Binder design against a Planctomycetia ribonuclease P protein

The surface covered by the binder, on the ribonuclease P protein component from Planctomycetia, was a patch of small and aromatic side chains bordered by lysines and arginines. The binder was a 75-residue minibinder. All structures and outcomes here came from computer prediction, and none was measured at the bench.

Target sequence: MKPSNQPPPANQRFRAAMRVKRGVDFAVVFRVGKVAADESLVVHAIRNSLPHTQLGLSVSKKVGNAPVRNRWKRVIREAFRTSYAELPSGMRLIIRPRKGAMPDFHQVRRSLRRLAKRLGKQVGCHPERAGQSGN

Starting binder: DFDFDDYFDDDEDEFLYYVLAYDYYKAIKSTESEANLSKNFAVLFKIFKKYKKLGLSKEEFIDKVKKEFQEYLKQ

Structure prediction before any mutation:
Amino acid sequence: MKPSNQPPPANQRFRAAMRVKRGVDFAVVFRVGKVAADESLVVHAIRNSLPHTQLGLSVSKKVGNAPVRNRWKRVIREAFRTSYAELPSGMRLIIRPRKGAMPDFHQVRRSLRRLAKRLGKQVGCHPERAGQSGN
Amino acid sequence: DFDFDDYFDDDEDEFLYYVLAYDYYKAIKSTESEANLSKNFAVLFKIFKKYKKLGLSKEEFIDKVKKEFQEYLKQ
Repeated sequence: MKPSNQPPPANQRFRAAMRVKRGVDFAVVFRVGKVAADESLVVHAIRNSLPHTQLGLSVSKKVGNAPVRNRWKRVIREAFRTSYAELPSGMRLIIRPRKGAMPDFHQVRRSLRRLAKRLGKQVGCHPERAGQSGN
Repeated sequence: DFDFDDYFDDDEDEFLYYVLAYDYYKAIKSTESEANLSKNFAVLFKIFKKYKKLGLSKEEFIDKVKKEFQEYLKQ
């Protein structure tokens, strides 16, 4: 019997259904979505009709060559995967790196969490833990 | 009333091409079913990407995209 590595917890796996796949869905989010930005990221969002939040990436050639763009994609996907349980549900997010920013995992993850929380309020999504009405 | 000039002063390419393709599509198809929108937009965006990588002048790009997409829509 050989030992096996445990997979990441299910709430941290990046699944194919979490991807924004259609070009028209990118376009709609870019055109009519809410936007939040900080020093690392620009995040566009709309509310979707799904029970889970989706991620799309738009990494411009202006951020660097192919290796740099691939690092950005990996870092953003990892930040999304590891933060997923804390993000508002029911959003479609398109994330772009800021020009001049570095693909640092800790900065990107902090930015993603902060910006997605802000956007969740703007598009009418609540954190997964609490749905209490408070006037 | 659509004006390609609003989008070609910036060399930001992928984000602006999504917005450009969407705005162009809506200008020639103001209403569309969800299924037709997704199908036809995918074709339009593929046409945009084809001519984008050729390094055409703005006028050549616009002409080729319009011609090819309008021919597709005649089907």

In the starting model, the binder's first and second helices lay against the target helix bearing G23, V24, F26, A27, V28 and F30. Binder carboxylates paired with target R22, R31 and K62. Each design was built on the best design so far and compared with it, and replacements always refer to the binder.

1. The first design combined D13->N + F15->L + F41->L. In the first helix, D13 had grazed target S60 and F15 had rested on target F30 and H44, while F41 in the second helix had covered target G23, V24 and A27. Predicted affinity fell, and the model could not place the binder reliably. Leucine offers less flat surface than phenylalanine, which may have loosened the packing, but the replacements were not tested separately.

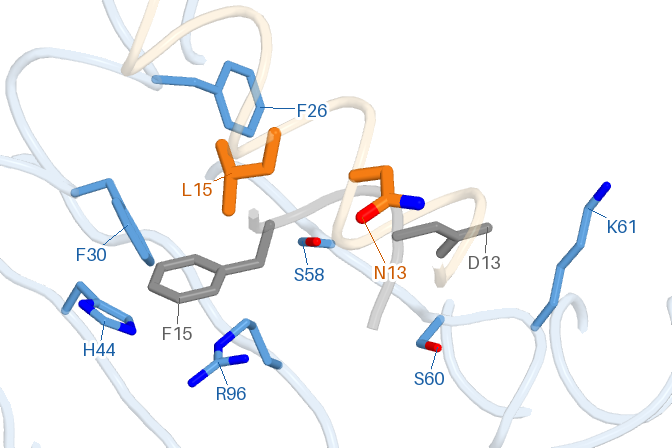
F15->L and D13->N near target F30, H44 and S60, with old side chains in gray, new ones in orange and target residues in blue. Only one of the repeated predictions is pictured each time, with dashes for its possible hydrogen bonds; the text follows the consensus of the predictions, so the two can differ.

2. E14->D shortened a first-helix side chain that had only brushed target S58. The modelled interaction got weaker, with no dependable pose. So faint a contact did not explain this, though aspartate has less reach than glutamate and is less suited to a helix.

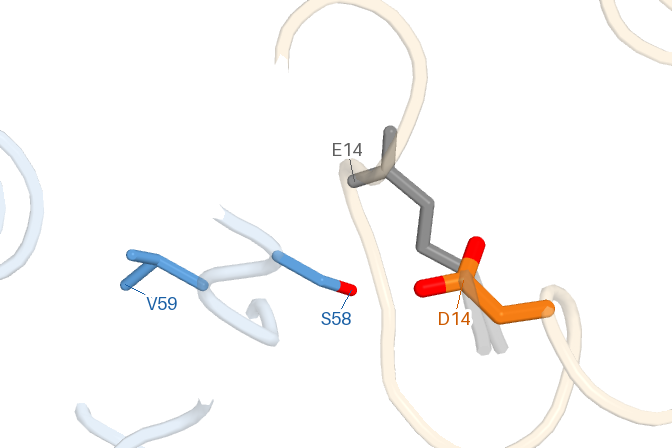
E14->D beside target S58 and V59, with the variant laid onto the earlier pose.

3. E14->K reversed the charge at the same position next to target S58. Predicted affinity dropped, and the binding mode was uncertain. Since a shorter acid and a long base both did worse, this spot on a basic surface may have needed glutamate's length and charge together.

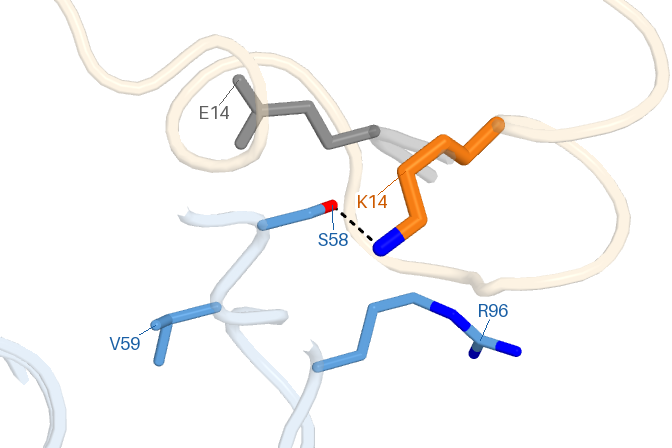
E14->K with target S58, V59 and R96.

4. Y18->H altered the first-helix residue lying across target G23, F26, A27 and F30. The result was a weaker modelled interaction and no trustworthy placement. Histidine is smaller and more polar than tyrosine, and probably covered this nonpolar patch less well.

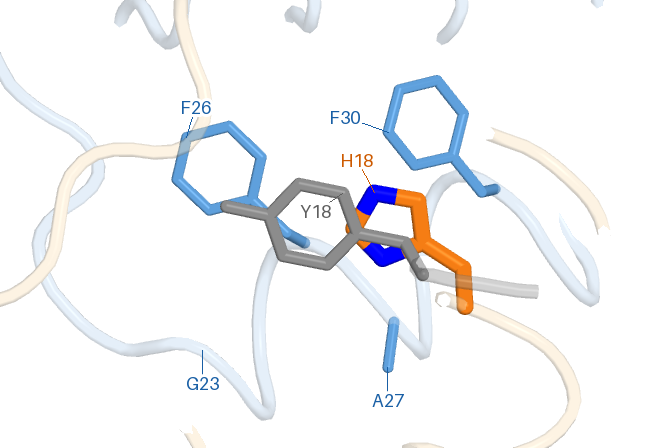
Y18->H against target G23, F26, A27 and F30.

5. Next came E12->R + E34->M + L37->F. E12, in the first helix, had skimmed target S60 and K62. In the second, E34 had formed a salt bridge with target R22 while lying near the like-charged target D25, and L37 had touched target V24. Predicted affinity declined, and no clear pose emerged. Removing an ion pair, adding positive charge near a lysine or crowding V24 could each have contributed.

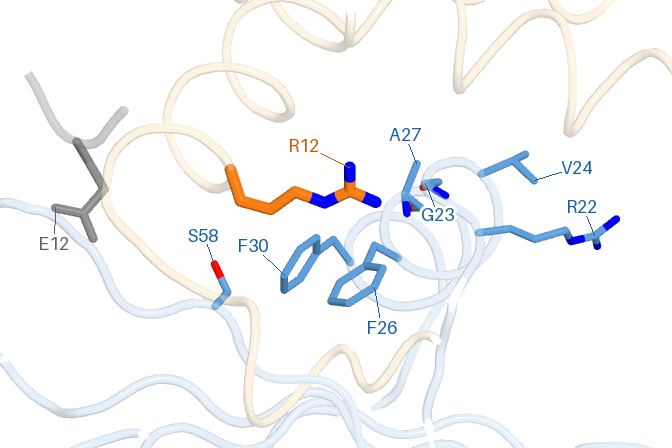
E12->R, laid onto the earlier pose, in a view including target R22, F26, F30 and S58.

6. A42->K changed a second-helix residue that had no lasting contact with the target. Predicted affinity rose, and this became the best design so far. K42 made no steady contact either, but the pose shifted. Binder D1 paired with target R19, and binder F2 made a backbone hydrogen bond with target K21 and leaned on target R22. Binder F15, Y18 and D23 lost their packing on target F30, G23 and R31, respectively. The benefit was presumably indirect, and the contacts did not reveal its cause.

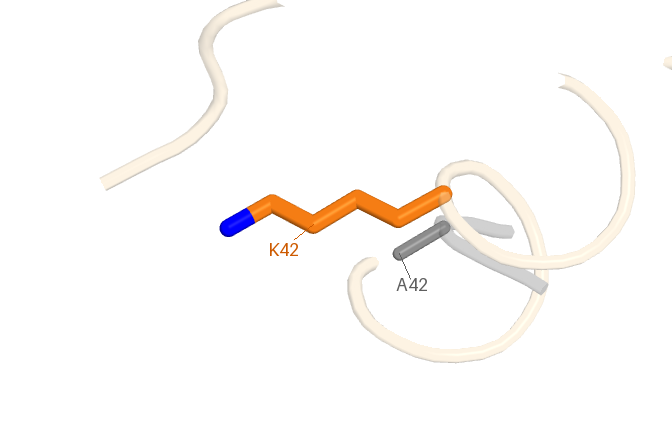
A42->K, with the old binder laid onto the new pose and no target residue near enough to draw.

7. With K42 in place, the next design was Y18->F + Y25->L + E34->Q. Y18 had covered target F26, A27 and F30, Y25 in the same helix had touched target V24, and E34 had lain against target R22 in a salt bridge. The modelled interaction got much weaker, and the binder had no reliable position. A hydroxyl, an aromatic ring and a charge had gone at once, so the cause stayed open.

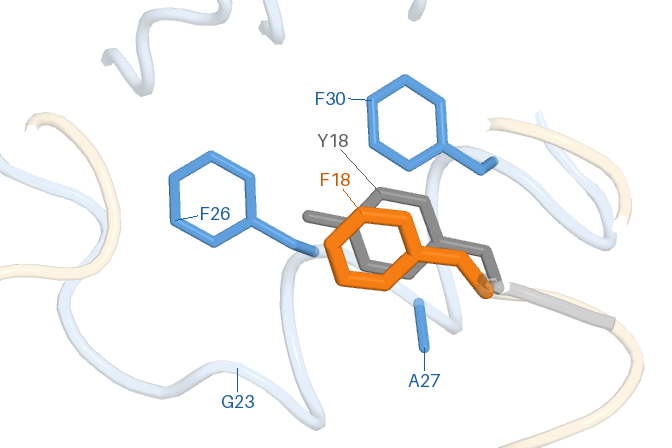
Y18->F over target G23, F26, A27 and F30.

8. D6->E + F8->M + E34->Q involved the binder's N-terminal loop as well as the E34 salt bridge to target R22. D6 had paired with target K61, and F8 had bonded to that lysine backbone to backbone. Predicted affinity fell sharply, leaving the pose unresolved. E34->Q was shared with the previous design, which suggested that the charge facing R22 mattered, though the loop changes could also have been responsible.

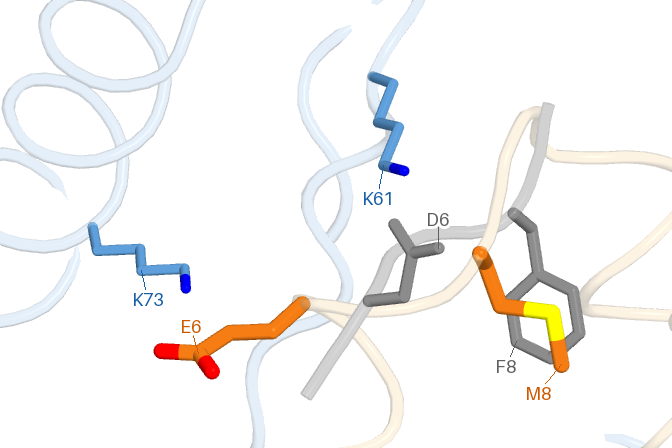
F8->M and D6->E near target K61 and K73.

9. In D1->E + D5->S + V19->D, the old loop residue D1 had paired with target R19, D5 had made no steady contact, and V19 in the first helix had just reached target R31. Predicted affinity rose greatly, and all three replacements were carried forward. D19 formed a salt bridge and a backbone hydrogen bond with R31, S5 settled on target S58 and V59, and E1 only grazed target K21. Binder D6 gained salt bridges to target R69 and K73, and binder F15 returned to target F30, while binder F2 let go of K21 and R22. Putting an acid beside an arginine was a plausible source of the gain, as was a small neutral residue fitting against the target strand.

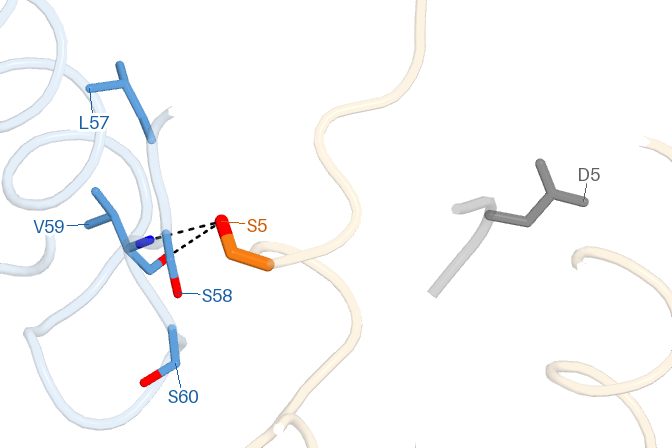
D5->S along target L57, S58, V59 and S60, with the old binder laid onto the new pose.

10. D19->W put a large aromatic group in place of the aspartate bonded to target R31. The modelled interaction became far weaker. W19 scarcely reached R31, the pose moved, and both the binder D23 salt bridge to R31 and the binder Y18 contact with target G23 disappeared. This single replacement suggested that D19 helped hold the first helix in register.

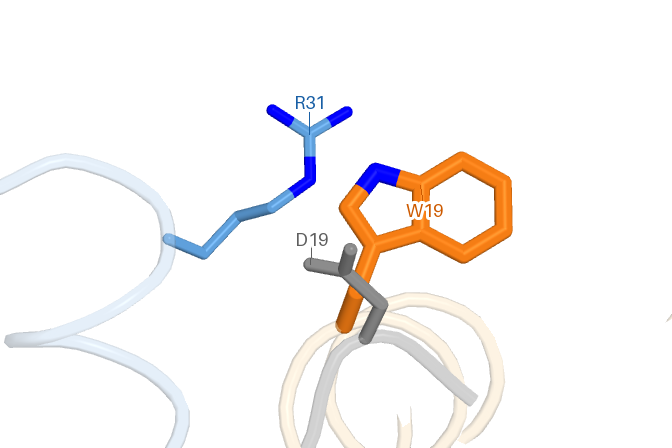
D19->W beside target R31.

11. F8->P + Y18->F + Y22->M changed the loop residue whose backbone bonded to target K61, along with two first-helix tyrosines. Y18 had covered target G23, F26, A27 and F30, and Y22 had lain on target A27, V28 and R31. Predicted affinity dropped steeply, and the model found no convincing arrangement. Proline restricts the backbone and lacks an amide hydrogen, and methionine lacks a flat ring, so either the loop or the helix could have suffered.

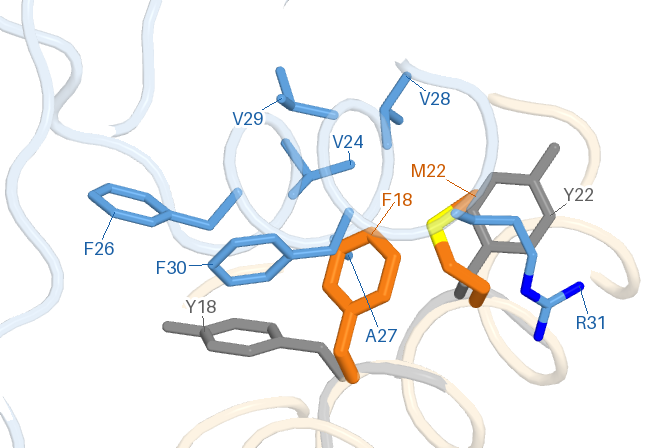
Y18->F and Y22->M near target F26, A27, V28, F30 and R31, laid onto the earlier pose.

12. F8->I + D11->N + Y18->D again touched the backbone partner of target K61 and the tyrosine over target G23, F26, A27 and F30. D11, in the first helix, had hydrogen-bonded to target S60, lain against target K62, and paired with K62 and target R96. A much weaker modelled interaction followed, without a credible pose. Neutralizing D11 and placing a charge on the nonpolar patch were both likely costs.

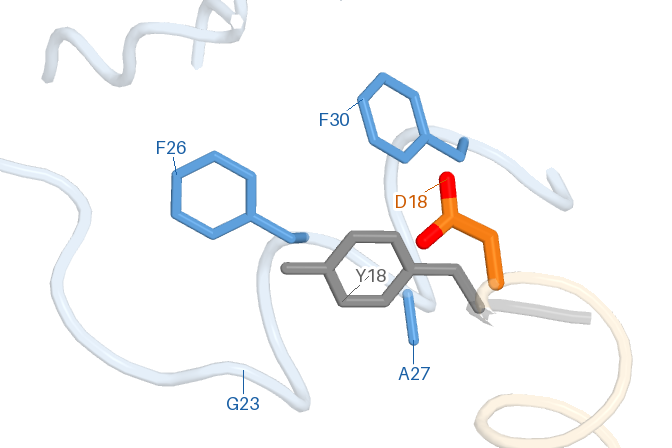
Y18->D facing target G23, F26, A27 and F30, laid onto the earlier pose.

13. S5->N + Y22->W + F41->M enlarged the loop serine on target S58 and V59 and the tyrosine on target A27, V28 and R31, and removed the ring on target G23 and V24. Predicted affinity was far lower. N5 bonded to the backbone of target L57, W22 traded A27 for target V32, and M41 kept the old contacts. The pose shifted, however: binder F8 and D9 lost their backbone bonds to target K61 and K62, and binder D11 stopped packing on K62. The bulkier side chains may have pushed the loop out of place.

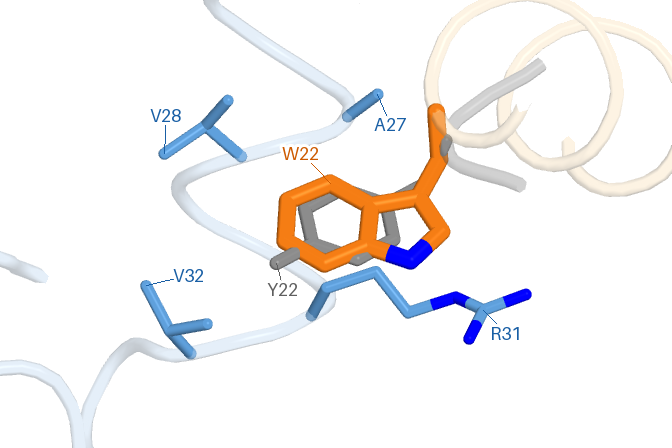
Y22->W among target A27, V28, R31 and V32.

14. D3->N + F4->Y + D9->E lay entirely in the N-terminal loop. D3 had paired with target K73, F4 had no persistent contact, and D9 had made a backbone bond with target K62. The modelled interaction got stronger, making this the best design so far. E9 kept the backbone bond and also lay along target K61 in a salt bridge. N3 bonded to the backbone of target L57, Y4 brushed target G23, and binder D6 lost target R69. Glutamate's extra reach and the new bond to the strand may both have helped.

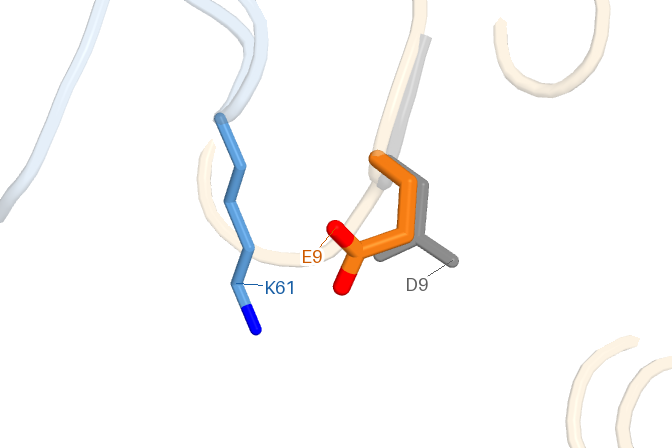
D9->E next to target K61.

15. D11->S + E14->A + F41->T trimmed three helical side chains. D11 had engaged target S60, K62 and R96, E14 by now rested on target F30 and hydrogen-bonded to target S58, and F41 had covered target G23 and V24. Predicted affinity fell a long way. S11 managed only a hydrogen bond to R96, and A14 and T41 made no steady contact. Binder D10 took over at K62, apparently without making up for the lost packing and charge.

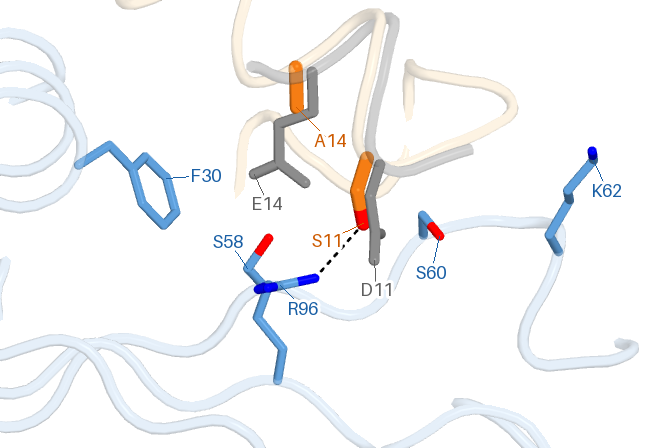
D11->S and E14->A with target F30, S58, S60, K62 and R96.

16. D6->H + E9->R + Y25->L replaced the loop acid paired with target K73, the one engaging target K61 and K62, and the tyrosine on target V24 and V28. The modelled interaction weakened greatly. H6 and R9 only skimmed the target around K61, L25 kept V24 alone, and binder D11 lost its bond to target S60. Binder F2, N3 and S5 found new contacts with target K21, F26 and S58, respectively, but these probably could not offset the missing salt bridges.

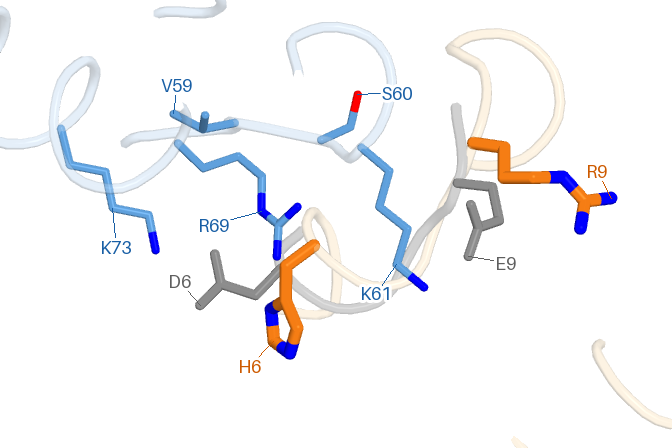
E9->R and D6->H near target S60, K61, R69 and K73.

17. D19->R + D23->M + Y25->M changed both first-helix aspartates paired with target R31, plus the tyrosine on target V24 and V28. Predicted affinity went down markedly. R19 hardly met R31, M23 had no stable contact, and binder Y18 left target G23. M25 preserved the tyrosine's contacts, and the binder loop gained contacts with target G23, V59 and R69. As with tryptophan at position 19, losing the acids around R31 seemed the likeliest cause.

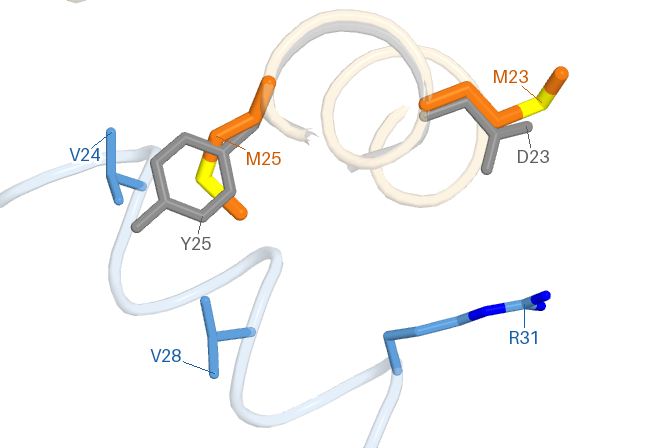
Y25->M and D23->M with target V24, V28 and R31.

The best design overall was design 14, which carried D1->E + D3->N + F4->Y + D5->S + D9->E + V19->D + A42->K. Its predicted affinity was far above that of the starting binder, and its interface was modelled with confidence.

Final binder: EFNYSDYFEDDEDEFLYYDLAYDYYKAIKSTESEANLSKNFKVLFKIFKKYKKLGLSKEEFIDKVKKEFQEYLKQ

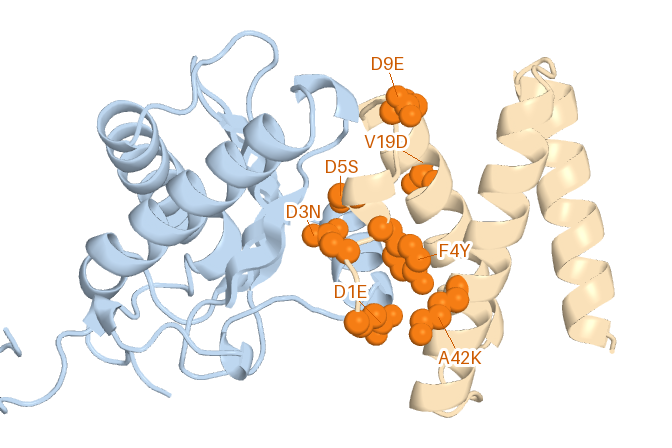
The whole final complex, with the target in pale blue, the binder in pale orange and side chains that differ from the start as orange spheres.

The predictions favored a binder with an aromatic center and an acidic rim. Binder F15, Y18, Y22, Y25 and F41, helped by L37, covered the target helix from G23 to F30. Around them, the favored acids were binder D19 and D23 at target R31, E34 at target R22, D11 at target K62 and R96, E9 at target K61, and D6 at target K73. Glutamate was preferred at binder position 14, beside target S58 and F30. In the binder loop, the favored arrangement had N3 and a small S5 along the target strand, with the backbone of positions 8 and 9 bonded to target K61 and K62. Lysine was favored at binder position 42 for reasons the contacts left unclear.

The predictions argued against neutralizing or reversing those acids, making the central aromatics smaller or more polar, and adding bulk that might displace the loop. The evidence was firmest for binder positions 14, 18, 19 and 42, which were changed alone, while the other preferences rested on combined replacements and modelled contacts.